# Fitting a nanobody to a HigA family antitoxin

A surface that mixes hydrophobic side chains, exposed backbone and charged groups sets a binder a difficult chemical problem. It must cover the nonpolar parts closely while replacing the hydrogen bonds that the polar parts make with water. The target here, an addiction module antidote protein of the HigA family from Gemmatimonadaceae, offers such a surface across its helices and loops.

Target sequence: MAMHSPPHPGVFLRDEVLVANGLSVSETADLLEVARPTLSKLLNGRADLSAEMALRFEQVFGLRMATLLAMQAAYDEATIRQTRAKLRLKPFRPAAV

Starting nanobody (VHH): QVQLVESGGGLVQAGGSLRLSCAASGSFSRVVVYGWYRQAPGKQRELVATIFGNGFAFYADSVKGRFTISRDNAKNTVYLQMNSLKPEDTAVYYCRHIVRVSGRARKYWGQGTQVTVSS

A model of the two together, with the target as the first chain:
């Protein structure tokens, strides 16, 4: 069931890489050569996807780093638009060119 | 106890096509992820494409639209159809799979197959 807002990239990775393929967090941490707690925080949506982690997912699983980082950016944009929906600043009016 | 064997490499003219295959054999439950990597002389090994057992596939930007990865889970075999080949595609191509062995997923590499694309 697709949502209007994008999912957290870590939750996407949990569902599409780990769950879909029967991989445990421990196995995946070993494959990525990262600490299990670091990976677990990402997969539970408690940490942002770093460029370092995105590179590791690319090298091991083939998910493109650029795509994963774009997912993090989309998640951040959706989050801030929801939580600061009432923020209204006046646009800067540049000098006539 | 898992062996990966690549085939289908060779010499081809620019604009031509090749089809690589890589079969996994030995004692294991299943292949979790199939993958193709390549290494040109003096360069780092780079991802070309991966495909998961469920059919979800990913490609490097440099090959998107030209290469197609596919798999046959029953044969534990991955294929790479390489079309519109360019001289910069010249490399040793390796298969790398994530294979479940004795309840644990592990990485295995093939020995590599040479692909040479001449102008």
């Amino acid at each position: 069931m697709a949502m209007h807002s994008p999912p957290h990239p870590g939750v996407f990775l949990r569902d599409e890489v780990l769950v879909a393929n029967g991989l445990s967090v421990s196995e995946t941490a070993d494959l990525l050569e990262v600490a299990r707690p670091t990976l677990s925080k990402l997969l539970n949506g408690r940490a942002d996807l770093s460029a370092e982690m995105a590179l590791r997912f690319e090298q091991v699983f083939g998910l493109r780093m650029a795509t994963l980082l774009a997912m993090q950016a989309a998640y951040d944009e959706a989050t801030i638009r929801q939580t600061r929906a009432k923020l209204r600043l006046k646009p800067f009016r540049p000098a006539a060119v | 106890q898992v062996q990966l064997v690549e085939s289908g490499g060779g010499l081809v003219q620019a604009g031509g096509s090749l089809r690589l295959s890589c079969a996994a054999s030995g004692s294991f439950s299943r292949v979790v992820v199939y993958g193709w990597y390549r290494q040109a002389p003096g360069k780092q090994r780079e991802l070309v494409a991966t495909i998961f057992g469920n059919g979800f596939a990913f490609y490097a930007d440099s090959v998107k639209g030209r290469f197609t990865i596919s798999r046959d889970n029953a044969k534990n075999t991955v294929y790479l159809q390489m079309n519109s080949l360019k001289p910069e595609d010249t490399a040793v191509y390796y298969c790398r799979h994530i294979v479940r062995v004795s309840g644990r997923a592990r990485k295995y590499w093939g020995q590599g197959t040479q692909v040479t694309v001449s102008s």

Numbering runs sequentially along each chain and follows no antibody scheme. All complexes are computer models, and all binding outcomes are predictions drawn from them. Each round modifies the best design so far, called the reference.

## 1. Tyr34Met + Phe52Leu + Gly53Ser

Binder Phe52, in CDR2, rests against target Asn21 and Phe61. Neither its neighbor Gly53 nor Tyr34 in CDR1 holds a lasting contact with the target.

Together, the replacements are likely to be highly detrimental to binding. The variant has no reliable modeled placement. Losing the ring at position 52 could matter, but the three changes cannot be separated here.

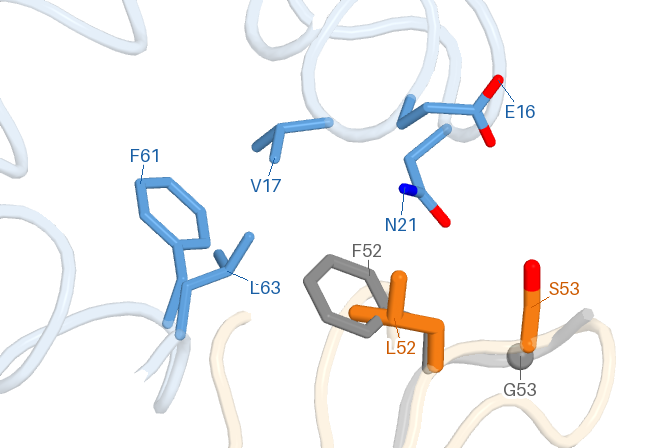
Phe52Leu and Gly53Ser, overlaid on the earlier pose near target Asn21, Phe61 and Leu63, with old side chains gray, new ones orange and target residues blue. Each close-up shows one of several predicted models, with close polar atoms joined by dashes; the text counts only contacts that most of the models share.

## 2. Gly53Ser

This round takes one of those replacements alone, adding a small polar side chain at a CDR2 position that has no persistent partner on the target.

With Gly53Ser, predicted binding falls steeply, and the complex is again uncertain. Contacts do not explain this. Glycine may allow a backbone conformation or a tight fit that serine cannot. Since this change suffices for a large loss, round 1 says little about its other replacements.

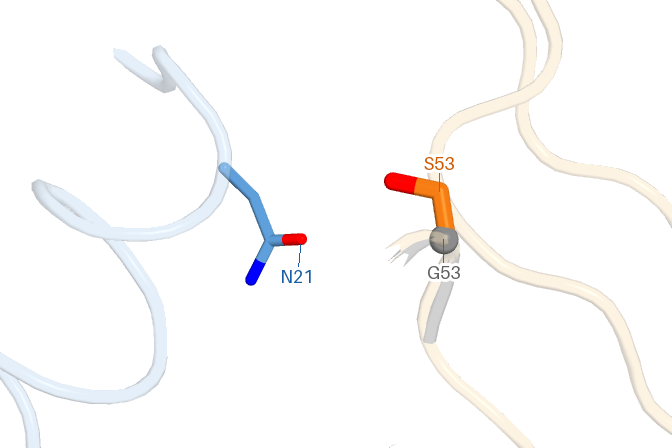
Gly53Ser, overlaid on the earlier pose near target Asn21.

## 3. Thr50Tyr

Binder Thr50, in CDR2, hydrogen-bonds to the backbone of target Phe61 and lies against Phe61 and Gly62.

The prediction makes Thr50Tyr a heavy loser, with no dependable binding geometry. Threonine holds its hydroxyl close to the main chain, whereas tyrosine carries it beyond a large ring. That ring probably crowds the interface and puts the hydroxyl out of position.

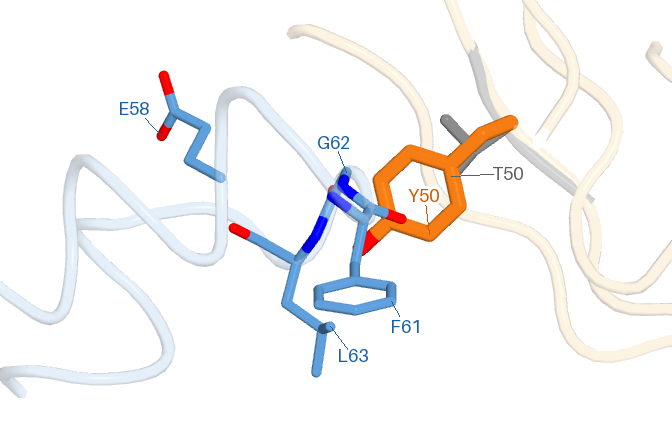
Thr50Tyr, overlaid on the earlier pose near target Glu58, Phe61, Gly62 and Leu63.

## 4. Phe58Met

Binder Phe58, also in CDR2, covers target Gly62 and Leu63. Methionine is similarly hydrophobic but flexible.

Relative to the reference, Phe58Met is expected to harm binding severely. The model finds no convincing arrangement of the partners. Glycine leaves the target backbone exposed, and a flat, rigid ring plausibly covers it better than a mobile chain does.

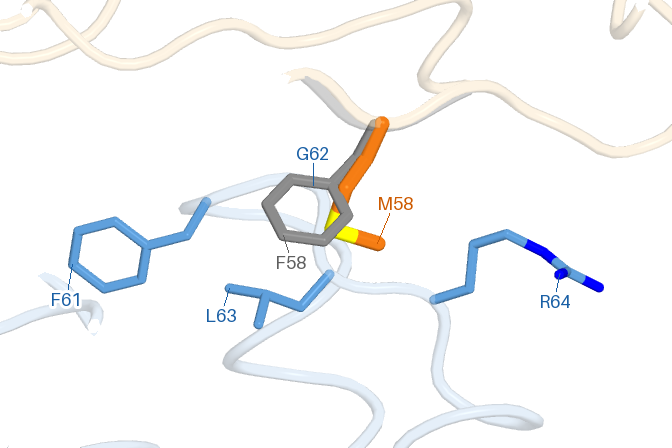
Phe58Met, overlaid on the earlier pose near target Phe61, Gly62, Leu63 and Arg64.

## 5. Arg30Tyr

Binder Arg30, in CDR1, donates a hydrogen bond to the backbone of target Asn21.

If tyrosine takes its place, predicted binding drops sharply. No trustworthy complex emerges, so the cause is uncertain. The replacement alters charge and shape at once, and a stiff aromatic side chain may fit poorly here.

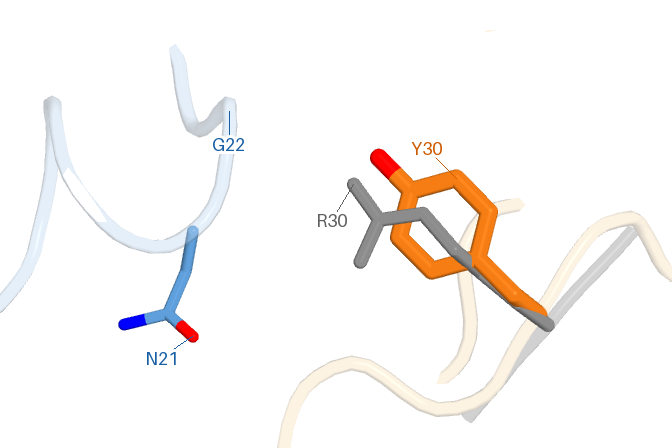
Arg30Tyr, overlaid on the earlier pose near target Asn21 and Gly22.

## 6. Thr50Phe

Binder Thr50, with its hydrogen bond to the target Phe61 backbone and its contacts with Phe61 and Gly62, now gives way to a ring without a hydroxyl.

Thr50Phe is a predicted loser, though less severely than tyrosine. Phe50 touches target Val60, Phe61 and Gly62, but the hydrogen bond is gone. Extra nonpolar contact apparently cannot make up for it, and both aromatic results suggest that this position suits a small polar residue.

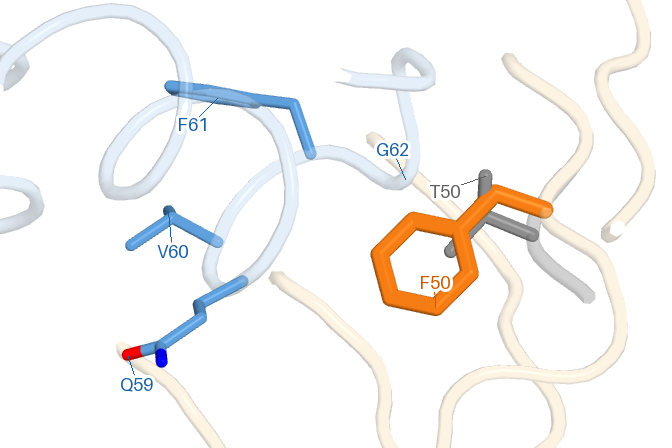
Thr50Phe beside target Gln59, Val60, Phe61 and Gly62.

## 7. Arg30Ser + Arg96Phe + Lys107His

Each original binder residue hydrogen-bonds to target backbone: Arg30 at Asn21 and, in CDR3, Arg96 at Val60 and Lys107 at Leu31. Lys107 also leans against Leu31.

The combination is likely to be detrimental to binding. Ser30 has no regular partner, Phe96 only grazes Val60, and His107 lies against Val60. Elsewhere, binder Asn54 gains a hydrogen bond to the target Ala20 backbone, and binder Ala105 meets Leu31. These gains seem not to offset the lost hydrogen bonds and positive charge, although no single replacement can be blamed.

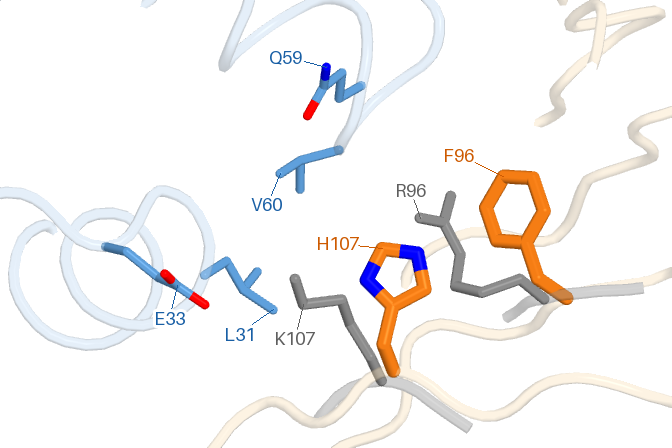
Lys107His and Arg96Phe near target Leu31, Glu33, Gln59 and Val60.

## 8. Phe58Tyr

This replacement adds a hydroxyl to the binder ring that lies over target Gly62 and Leu63.

With Phe58Tyr, predicted binding rises, and the variant becomes the reference. Tyr58 touches the same residues, so the contacts do not explain the gain. Tyrosine preserves the flat face that methionine lacks, and its hydroxyl may suit a partly solvated edge.

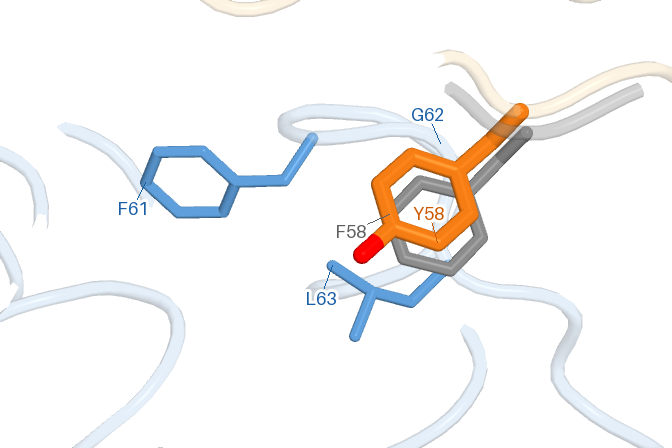
Phe58Tyr beside target Phe61, Gly62 and Leu63.

## 9. Arg96Lys

Binder Arg96 hydrogen-bonds to the backbone of target Val60. Lysine keeps the positive charge on a shorter side chain.

The prediction marks Arg96Lys as a loser by a wide margin. Lys96 bonds to the backbone of Gln59 instead, and binder Val33 loses its contact with target Phe61. Charge alone is evidently insufficient. Arginine's reach and planar guanidinium group may help keep the neighboring surfaces in register.

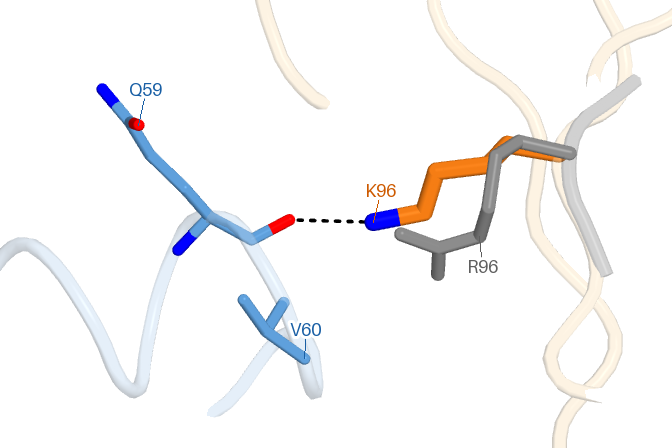
Arg96Lys beside target Gln59 and Val60.

## 10. Arg30Lys + Val32Ile + Phe56Asn

In the reference, binder Arg30 bonds to the target Asn21 backbone, Val32 in CDR1 touches Leu23, and Phe56 in CDR2 only brushes Glu16.

These replacements are likely to be beneficial for binding, and all three pass into the new reference. Ile32 rests against Asn21, while Lys30 and Asn56 make no sustained target contact. The Arg30 hydrogen bond is therefore dispensable in this setting. A better fit at position 32 or the removal of a little-used hydrophobic ring might help, but the credit belongs to the set.

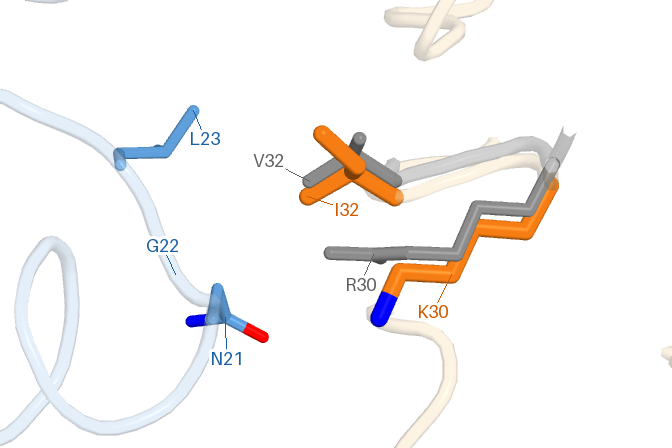
Val32Ile and Arg30Lys near target Asn21, Gly22 and Leu23.

## 11. Phe52Thr

Binder Phe52 spans target Asn21 and Phe61. Threonine is much shorter and partly polar.

If Phe52Thr is applied, binding is expected to fall greatly. The nanobody no longer settles into a credible pose. Threonine probably cannot fill the space against target Phe61, and this single replacement supports a role for the ring that round 1 could not establish.

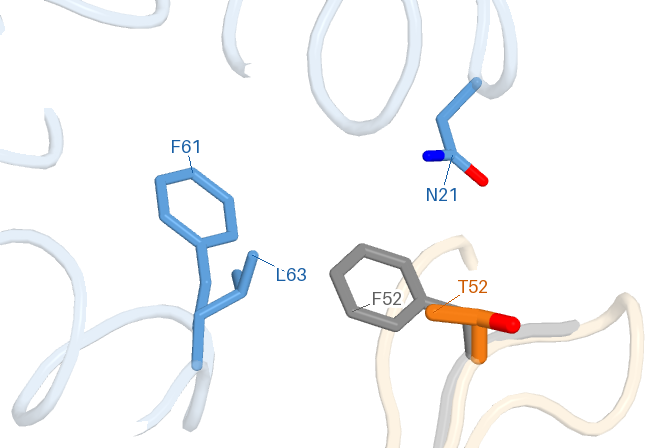
Phe52Thr, overlaid on the earlier pose near target Asn21, Phe61 and Leu63.

## 12. Val33Ile + Arg100Trp + Ala105Phe

Binder Val33, in CDR1, touches target Phe61. In CDR3, Arg100 forms a salt bridge with Glu27 and a hydrogen bond to the Gly22 backbone, while Ala105 bonds to Glu27 through its own backbone.

This set is a heavy loser in the prediction, and the nanobody adopts a different pose. Ile33 meets target Leu63, Trp100 lies against Thr67, Ala70, Met71 and Ala74, and Phe105 reaches Pro7 and Phe12. Removing the polar links to Glu27 while adding large rings may favor this poorer placement, though the individual effects are unresolved.

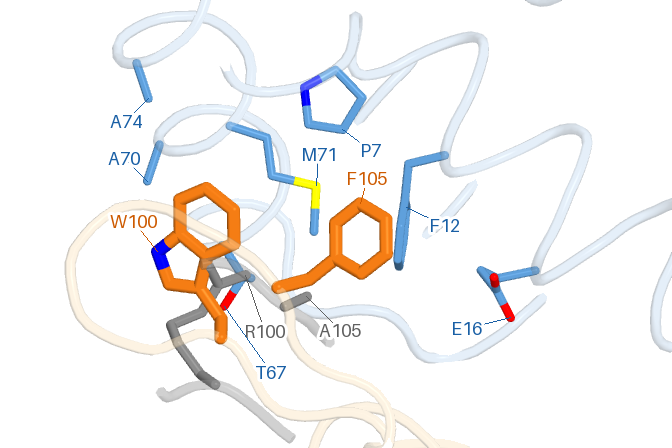
Arg100Trp and Ala105Phe near target Pro7, Phe12, Thr67, Ala70, Met71 and Ala74, with the old binder overlaid on the new pose.

## 13. Ile98Trp

Binder Ile98, in CDR3, sits against the hydrophobic side chains of target Leu31 and Phe61.

Ile98Trp is likely to be strongly detrimental to binding. Trp98 touches Asp30 and Leu31 but not Phe61. Binder Val33 and Thr50 also lose their packing with Phe61, and Arg96 loses its bond to Val60. Binder Asn54 gains hydrogen bonds to the target Ala20 backbone and Asn21, and Asn56 also bonds to Asn21. The bulky indole appears to push the central interface apart, at a cost these new bonds do not repay.

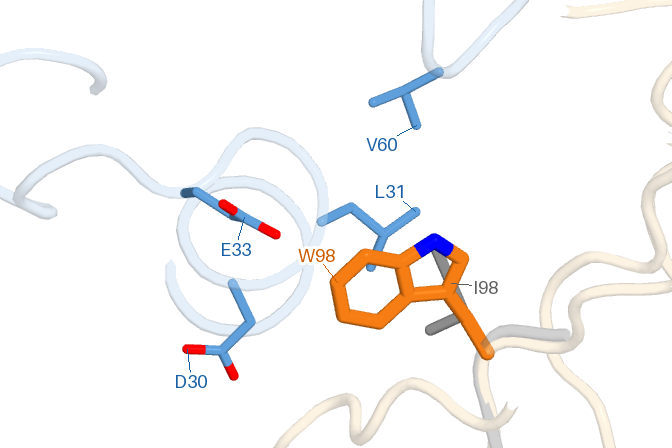
Ile98Trp near target Asp30, Leu31, Glu33 and Val60, with the old binder overlaid on the new pose.

## 14. Ile32Val + Tyr59Phe + Arg104Lys

Binder Ile32 contacts target Asn21, and Tyr59 in CDR2 skims Arg64. Arg104, in CDR3, lies along Glu27 and forms a salt bridge with Asp30.

With these replacements, predicted binding stays about level, and the reference is retained. Val32 returns to Leu23, Phe59 still skims Arg64, and Lys104 keeps the salt bridge without the Glu27 contact. Each position seems to tolerate a close chemical relative, although opposing effects could cancel.

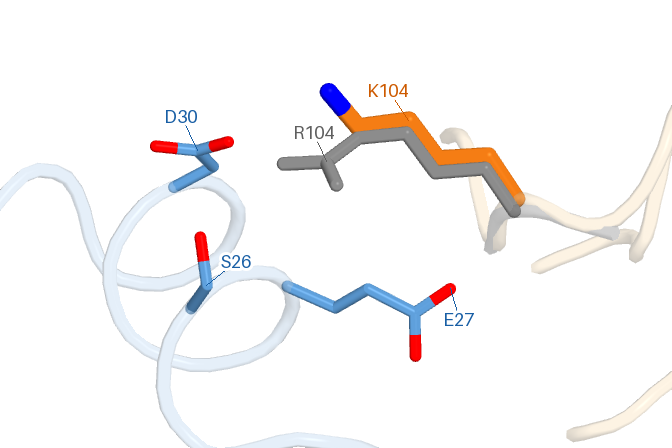
Arg104Lys near target Ser26, Glu27 and Asp30.

## 15. Lys107Tyr

Binder Lys107 hydrogen-bonds to the backbone of target Leu31 and lies against Leu31 and Val60.

The prediction rates Lys107Tyr as roughly neutral, so lysine stays. Tyr107 reproduces these interactions, and binder Asn56 gains a hydrogen bond to target Glu16. The position appears to need no charge, provided that a long side chain offers nonpolar surface and a hydrogen-bond donor.

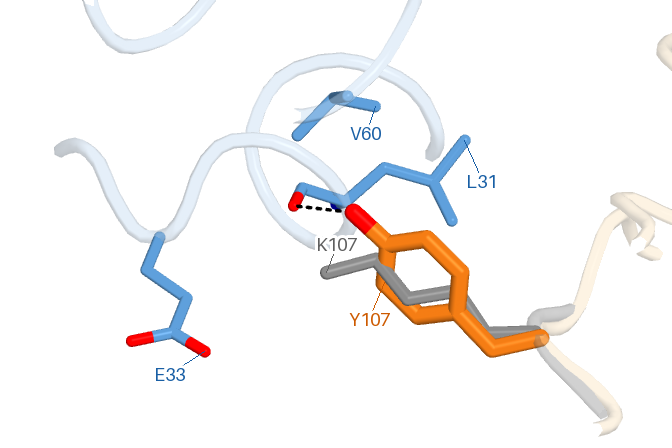
Lys107Tyr near target Leu31, Glu33 and Val60.

## 16. Arg100Glu

This replacement reverses the charge of binder Arg100, which pairs with target Glu27 and bonds to the Gly22 backbone.

Arg100Glu is expected to be very damaging to binding. Glu100 loses steady contact with the target, and a new hydrogen bond from binder Tyr58 to target Glu16 does not compensate. A carboxylate cannot donate to a backbone carbonyl and is probably repelled by Glu27. Together with round 12, this suggests that the position needs a positively charged donor.

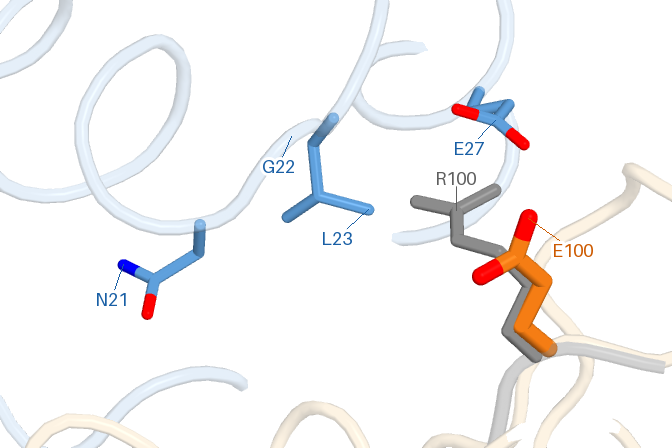
Arg100Glu near target Asn21, Gly22, Leu23 and Glu27.

## What this target asks of a binder

The best design is the reference from round 10, carrying Arg30Lys + Val32Ile + Phe56Asn + Phe58Tyr. Its predicted binding is much better than that of the starting nanobody, and its interface is modeled with confidence.

Final sequence: QVQLVESGGGLVQAGGSLRLSCAASGSFSKVIVYGWYRQAPGKQRELVATIFGNGNAYYADSVKGRFTISRDNAKNTVYLQMNSLKPEDTAVYYCRHIVRVSGRARKYWGQGTQVTVSS

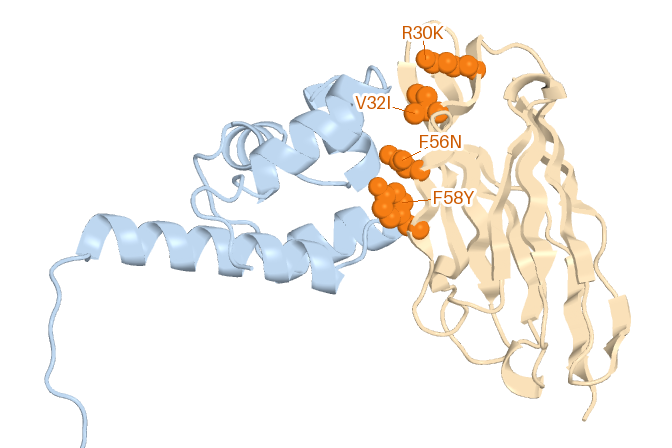
The final complex, with the target pale blue, the binder pale orange and side chains that differ from the start shown as orange spheres.

The predictions favor a close fit around target Phe61, supplied by binder Val33, a small polar Thr50, an aromatic Phe52 and a compact hydrophobic Ile98. Over target Gly62 and Leu63 they favor a ring at binder position 58, with tyrosine the best of those tried. Binder position 53 is best left as glycine.

Around this center, they favor well-placed donors for the target backbone: arginine at binder position 96, and lysine or tyrosine at 107. Target Glu27 and Asp30 suit positive partners, namely arginine at 100 and apparently either arginine or lysine at 104. The final model also retains framework contacts, untested here, from binder Tyr37 to the target Gln59 backbone, Leu47 to Glu58 and Gly62, and Asp61 to Arg64.

The predictions weigh against aromatic bulk at binder positions 30, 50 and 98, loss of the rings at 52 and 58, a shorter donor at 96 and a negative charge at 100. New contacts elsewhere do not make up for disturbing the fit around target Phe61 or the pairing with Glu27.